Designing a minibinder against a beta/gamma crystallin domain

An exposed strand beside a short helix poses two chemical problems. The strand's backbone needs hydrogen-bond partners, while the surrounding mix of oily and charged side chains must be covered without leaving a buried charge unpaired. Here that site belonged to a beta/gamma crystallin 'Greek key' domain-containing protein from Pelobatoidea.

Target sequence: MSGIELFSERDFKGDSVSLDADTADLRLAGFDNYTKSMRITGDPWVVFAEVSYKGEFKAYKEGDYASIPSFENKISSVRVVKGGLSDPEITVYEHVNYGGRAVTLKKNAEDLRTYGFDKMISSHKVSRGGWILYENTHYQGNKMLALAGDQVPNYVPLGWNDKVSSIKLISALAANE

Starting binder: QARKVEVSKELLIYLANNPAAKEFIRRVIRRYEKGMSPEEYRSEIFDVLEALQAELEAERAAQ

Predicted complex (target, then binder):
Amino acid sequence: MSGIELFSERDFKGDSVSLDADTADLRLAGFDNYTKSMRITGDPWVVFAEVSYKGEFKAYKEGDYASIPSFENKISSVRVVKGGLSDPEITVYEHVNYGGRAVTLKKNAEDLRTYGFDKMISSHKVSRGGWILYENTHYQGNKMLALAGDQVPNYVPLGWNDKVSSIKLISALAANE
Amino acid sequence: QARKVEVSKELLIYLANNPAAKEFIRRVIRRYEKGMSPEEYRSEIFDVLEALQAELEAERAAQ
Repeated sequence: MSGIELFSERDFKGDSVSLDADTADLRLAGFDNYTKSMRITGDPWVVFAEVSYKGEFKAYKEGDYASIPSFENKISSVRVVKGGLSDPEITVYEHVNYGGRAVTLKKNAEDLRTYGFDKMISSHKVSRGGWILYENTHYQGNKMLALAGDQVPNYVPLGWNDKVSSIKLISALAANE
Repeated sequence: QARKVEVSKELLIYLANNPAAKEFIRRVIRRYEKGMSPEEYRSEIFDVLEALQAELEAERAAQ
């Protein structure tokens, strides 16, 4: 069973909260910006510096993190990468509601012009893994995270319509790194 | 003494359907944003979460 346990002190000490699902607002769990160590069981988790899965983010594999150097007291929301990072797959669509042409990616795409899809994406579905969609080629500019199970039918209200130029697989830290 | 609270998806859904608990937590969050001590903030939130968990378990047992 996949889960993340957040501790208020380093070395798994102090108060803790255990979560088994995406949690958009750690203020509801009494743990906004107060995590100094954590344990991850099962699938990887992505932690976010702001509520609602916004801001800086970093992915962590299963393991025990006695400290979290880059994210100490910064975690405000978390998401699980259901099914893990293996066999990644994302399908991107030309039109809203999964319409028009589609491209299925299983690896990094540093320039969507190679697929005739530069700045054309209006919707996507992620079947496996974790992906970052970037505004510019070569993984530059503004970015949007997409995780397994996401179905985003319309980029327009998100401000992302026809803006994506590259797509990269996420990578995750392990406890011994 | 350290407190450990489990916050399952089911508990979060139960909270979303409990207006009184949501309002209480919203008031605690406002006090936290205005400088409430971290310990008091966690204690008040944990008290609500534990009470909701007990309600959820009682509802399951009654089925």

The 63-residue binder paired its strand with target Ser16 and Ser18 and set its second and third helices against the stretch from target Arg27 to Tyr34. Below, residues belong to the binder unless assigned to the target. All structures, and the effect of every swap, were predicted by computer and not measured.

The first variant combined Arg3His, Ile29Lys and Ile45Tyr. The backbone of strand residue Arg3 had hydrogen-bonded to target Asp15 and Ser16, while Ile29 lay against target Arg27, and Ile45 against target Ala29 and Gly30. Computed binding went down sharply, and no reliable pose emerged. Lysine may have repelled the target arginine, and tyrosine may have been too large.

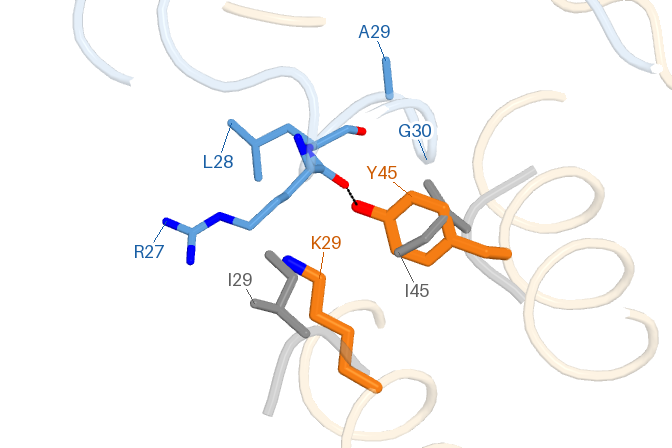
Ile45Tyr and Ile29Lys near target Arg27 to Gly30, with old side chains gray, new ones orange and target residues blue. In every panel, a dashed line is a polar contact in that particular model; the discussion ignores those that don't recur across predictions.

Tyr41Ser, Ile45Gln and Phe46Tyr all changed the third helix. Tyr41 had hydrogen-bonded to the backbone of target Arg27 and covered target Gly30 and Tyr34, and Phe46 had rested on target Asp15 and Phe31. Computed binding fell steeply, leaving the binder's placement uncertain. Together the swaps probably removed too much nonpolar surface.

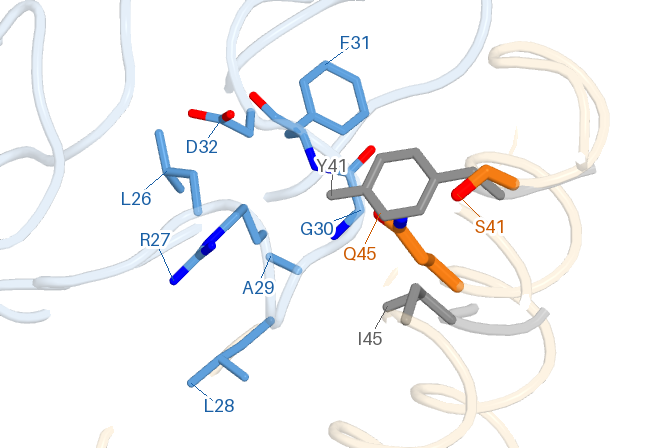
Tyr41Ser and Ile45Gln, overlaid on the earlier pose, beside target Leu26 to Asp32.

Gln1Asp changed a terminal residue that grazed target Asp15, and Phe46Leu replaced the ring on target Phe31. The drop in computed binding was large. Asp1 still grazed the same residue, but Leu46 only brushed target Ala29, and contacts elsewhere disappeared, including Lys4's salt bridge to target Glu5. Leucine may have lacked the ring's reach.

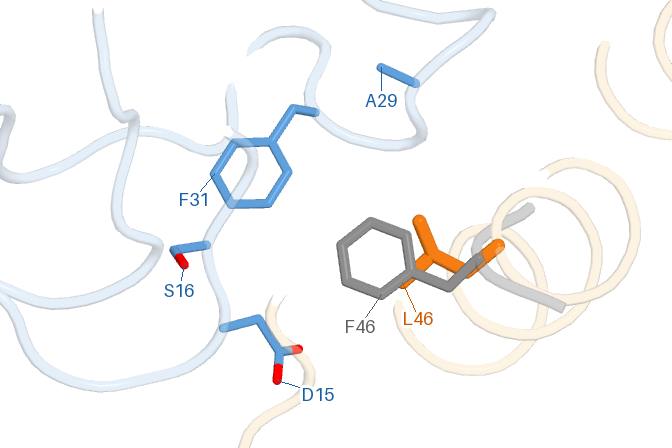
Phe46Leu with target Asp15, Ala29 and Phe31.

Val5Leu, where the backbone paired with target Ser16 and Ser18, came with Phe46Arg at the same ring. Computed binding went down. Strand pairing survived, but Arg46 hardly reached target Asp15 and Phe31, and the salt bridges from Lys4 to target Glu5 and Arg42 to target Asp15 were lost. A flexible charge seemed a poor substitute for aromatic packing.

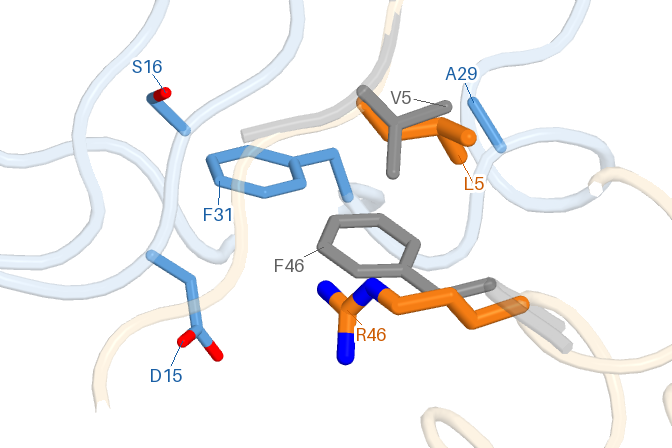
Val5Leu and Phe46Arg with target Asp15, Ser16 and Phe31.

Arg3Tyr, beside target Asp15, accompanied Tyr32Glu, which replaced a second-helix ring lying on target Tyr34. Computed binding went far down, with no dependable pose. Losing the contact between rings may have contributed.

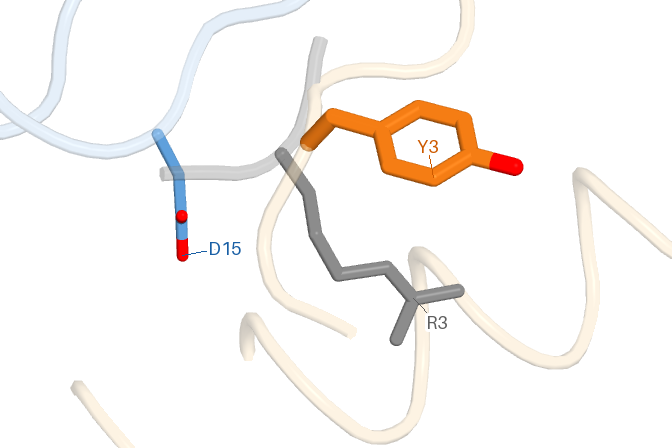
Arg3Tyr, overlaid on the earlier pose, beside target Asp15.

Arg3Tyr appeared again with Lys4Met, at the lysine bridging to target Glu5. Computed binding again dropped steeply, and the binder could not be placed reliably. Methionine cannot form that salt bridge, although either swap could have been responsible.

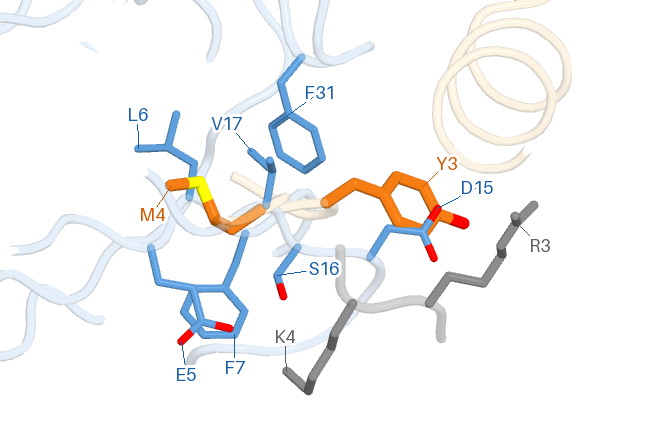
Arg3Tyr and Lys4Met, overlaid on the earlier pose, near target Glu5, Asp15 and Ser16.

Leu12Phe enlarged a first-helix residue that skimmed target Asp22 and Thr23, while Ile45Val trimmed the side chain over target Ala29 and Gly30. Computed binding held about level, and neither swap was kept. Phe12 settled against target Thr23 and Leu28, and Val45 retained isoleucine's contacts, suggesting that a smaller branched side chain could serve there.

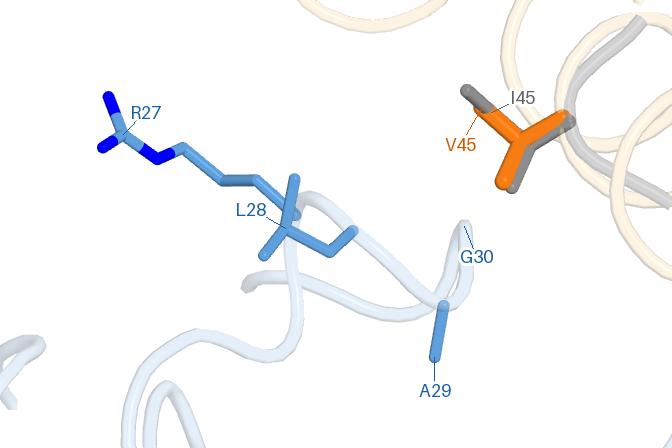
Ile45Val with target Arg27 to Gly30.

Arg3Lys and Val5Ala altered two residues whose backbones bonded to the target strand. A large fall in computed binding followed, without a trustworthy pose. Keeping the positive charge was not enough in this pair, perhaps because alanine favors strands less than valine does.

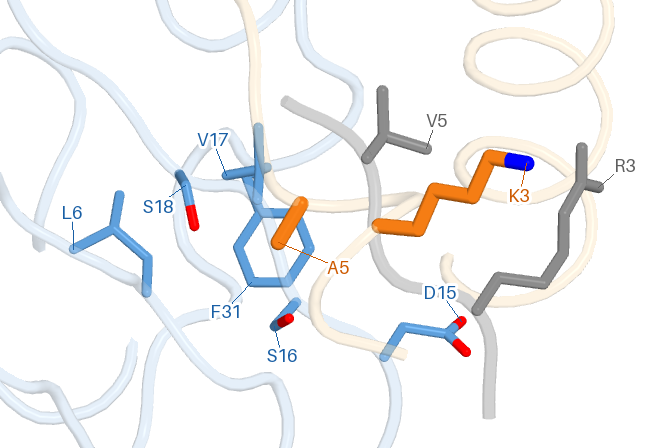
Val5Ala and Arg3Lys, overlaid on the earlier pose, along target Asp15 to Ser18.

Arg3Gln, Glu6Leu and Tyr32Leu changed residues that had bonded to target Asp15, grazed target Ser18 and leaned on target Tyr34, respectively. Computed binding went down heavily. With no convincing pose, the contacts could not explain why.

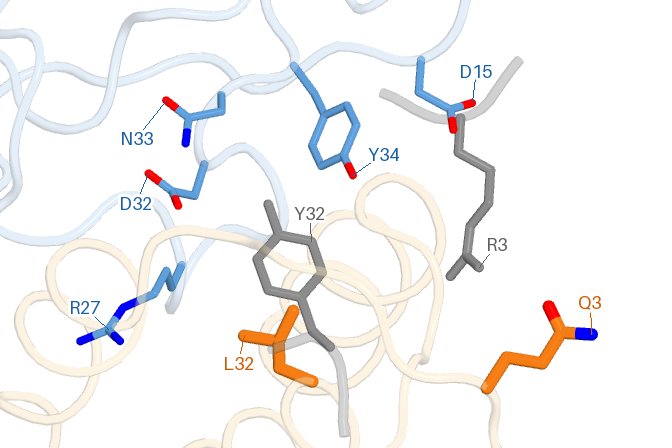
Arg3Gln and Tyr32Leu, overlaid on the earlier pose, with target Asp15 and Tyr34.

Tyr41Arg replaced the ring over target Gly30 and Tyr34, and Leu49Trp enlarged a third-helix residue touching target Ala29. Computed binding sank far below that of the starting design. Trp49 hydrogen-bonded to the backbone of target Leu28, but Arg41 found no stable partner, and Glu33 lost its salt bridge to target Arg27. The new bond apparently could not repay those losses.

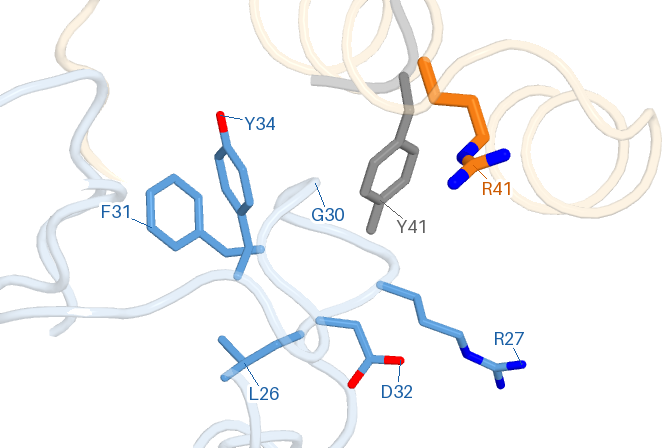
Tyr41Arg with target Arg27, Gly30 and Tyr34.

Glu33Gln neutralized the partner of target Arg27, and Phe46Met replaced the ring on target Asp15 and Phe31. Computed binding declined. Gln33 made no lasting contact, and Met46 kept only target Phe31, so both lost charge pairing and reduced packing were plausible causes.

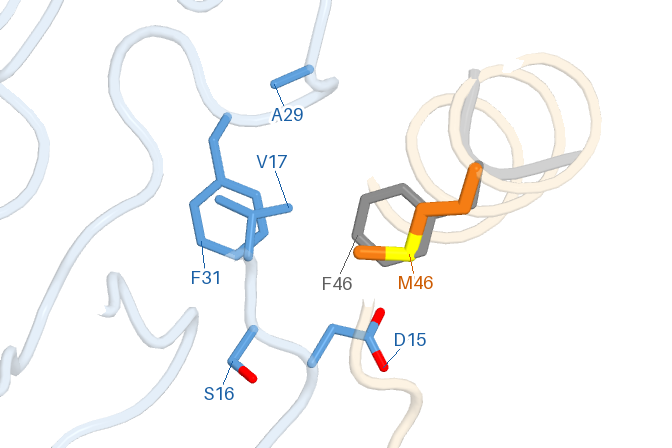
Phe46Met with target Asp15 and Phe31.

Leu12Met and Tyr32His revisited the loose contact with target Asp22 and Thr23 and the ring on target Tyr34. Computed binding went up, making this the best design so far, and both swaps were carried forward. Met12 reached target Leu28, while His32 stayed against target Tyr34 and added a hydrogen bond to it. The flexible nonpolar chain, the polar ring or both could have helped.

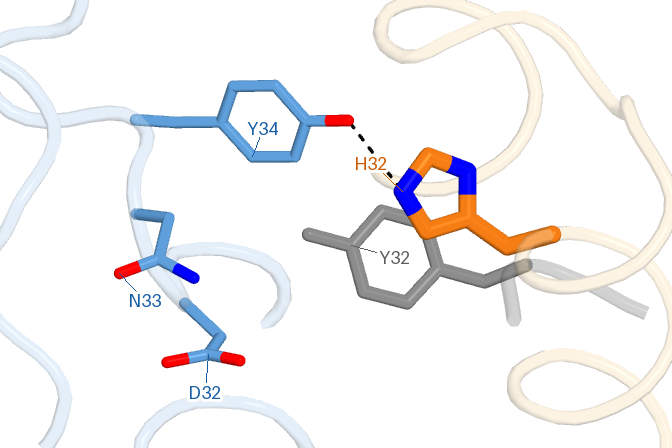
Tyr32His with target Asp32, Asn33 and Tyr34.

Arg3Ala, beside target Asp15, was then paired with Val7Thr. Val7 had nestled against target Val17 and Leu19 while its backbone bonded to target Ser18. Computed binding went down sharply, and the pose became uncertain. Threonine resembles valine in shape, but its hydroxyl may have suited those oily neighbors poorly, and the loss of Arg3 may also have mattered.

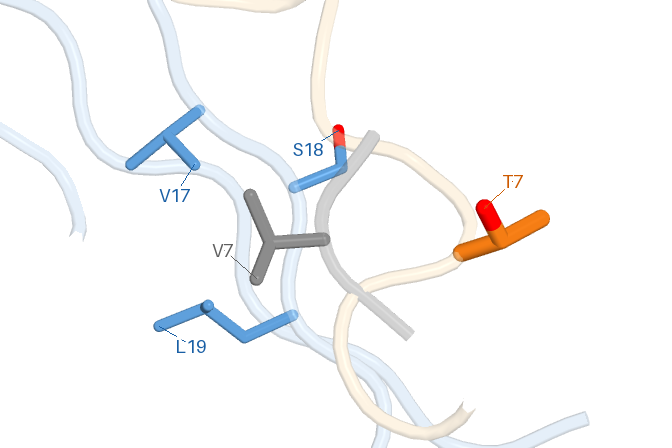
Val7Thr, overlaid on the earlier pose, with target Val17, Ser18 and Leu19.

Ala2Pro, Ile25Ser and Pro38Val changed residues touching target Gly14, Leu28 and Tyr34, respectively. Computed binding rose, and all three joined the best design so far. Pro2 and Val38 kept the old contacts, Ser25 only grazed target Leu28, and Tyr41 gained packing against target Arg27. Proline may have stiffened the approach to the strand, or the helices may have settled better, but no swap was tested alone.

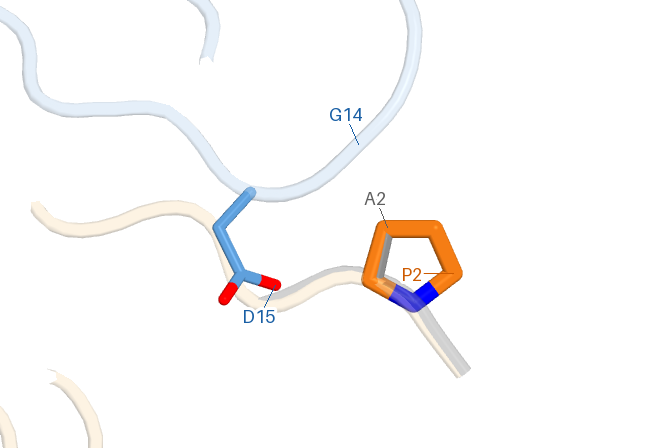
Ala2Pro with target Gly14 and Asp15.

Arg3Asn, at the strand contact with target Asp15, came with Val38Leu and Tyr41Ser, both at residues resting on target Tyr34. Computed binding fell a long way, and no pose was reliable. Serine was probably too short to replace tyrosine's packing and hydrogen bond, though its share of the loss was unclear.

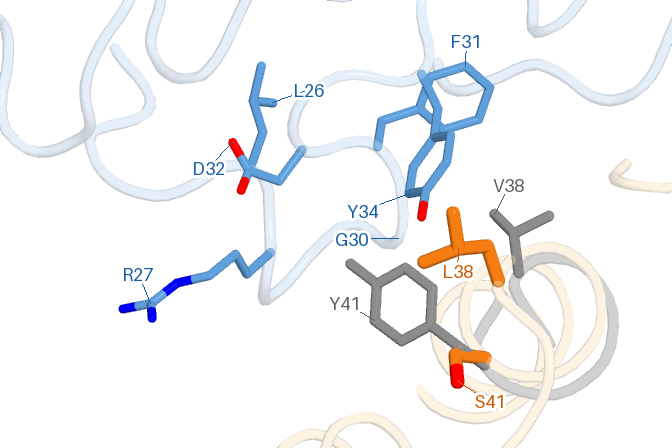
Tyr41Ser and Val38Leu, overlaid on the earlier pose, with target Arg27, Gly30 and Tyr34.

Lys4His replaced the partner of target Glu5, Ser8Thr a loop residue grazing target Asp20, and Ala20Asp a second-helix residue without a regular target contact. The result was a steep drop in computed binding. His4 hydrogen-bonded to target Ser16, Thr8 pressed against target Asp20, and binder Asp20 remained unengaged. Ser25 and Val28 gained packing, but His32 left target Tyr34 and Glu33 lost its salt bridge, suggesting that the second helix had shifted.

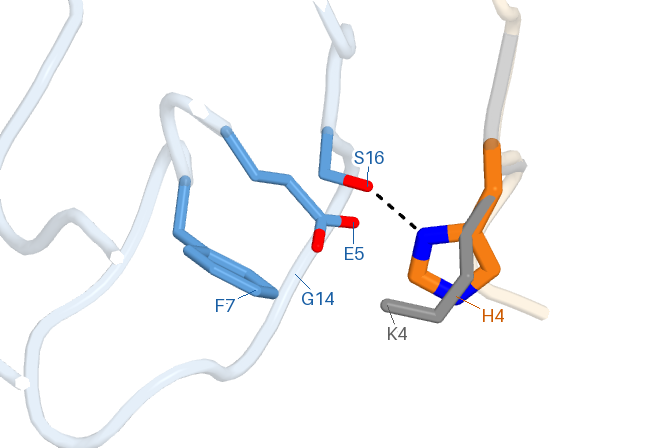
Lys4His with target Glu5, Phe7 and Ser16.

Lys4Glu reversed the charge facing target Glu5, Glu10Met changed a first-helix residue with no stable target partner, and Tyr41Phe removed the hydroxyl that bonded to the backbone of target Arg27. Computed binding went far down, leaving no credible pose. Charge repulsion and the missing hydrogen bond were both possible reasons.

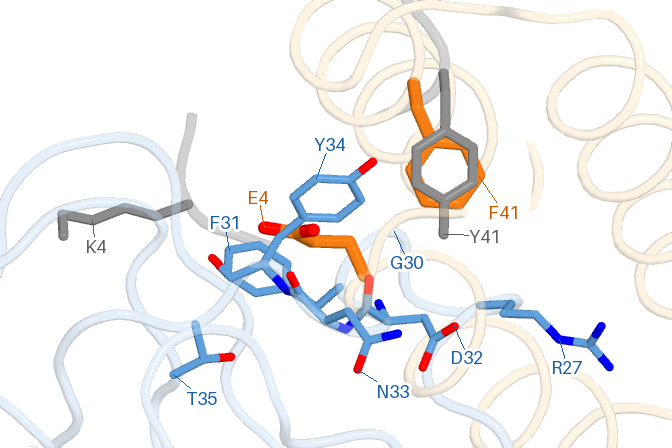
Tyr41Phe and Lys4Glu, overlaid on the earlier pose, with target Arg27, Gly30 and Tyr34.

The best design overall carried Ala2Pro, Leu12Met, Ile25Ser, Tyr32His and Pro38Val. Its computed binding exceeded that of the start, and its interface was predicted with confidence.

Final binder: QPRKVEVSKELMIYLANNPAAKEFSRRVIRRHEKGMSVEEYRSEIFDVLEALQAELEAERAAQ

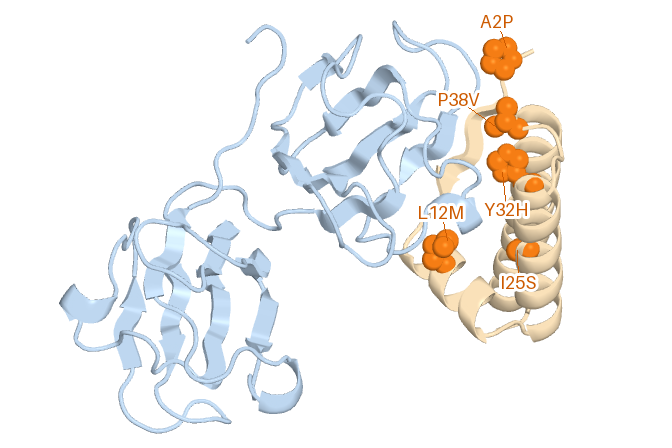
The whole final complex, with the target pale blue, the binder pale orange and side chains that differ from the start as orange spheres.

Against this target, the predictions favor a strand paired with target Ser16 and Ser18, with valines at positions 5 and 7 and Lys4 facing target Glu5. They also favor keeping Arg3: every variant that replaced it lost a reliable pose, although it was never swapped alone and its backbone contacts do not explain the preference.

On the helices, they favor Tyr41 with its ring and hydroxyl, Phe46 against target Phe31, modest nonpolar side chains at 45 and 49 over target Ala29, and Glu33 and Arg42 opposite target Arg27 and Asp15. Met12 on target Leu28 and His32 on target Tyr34 are favored as a pair, and Pro2, Ser25 and Val38 as a set. Because swaps always came in groups, the cautions are inferences too: avoid breaking the salt bridges, replacing the rings at 41 and 46, or putting polar side chains at 7, 29 and 45.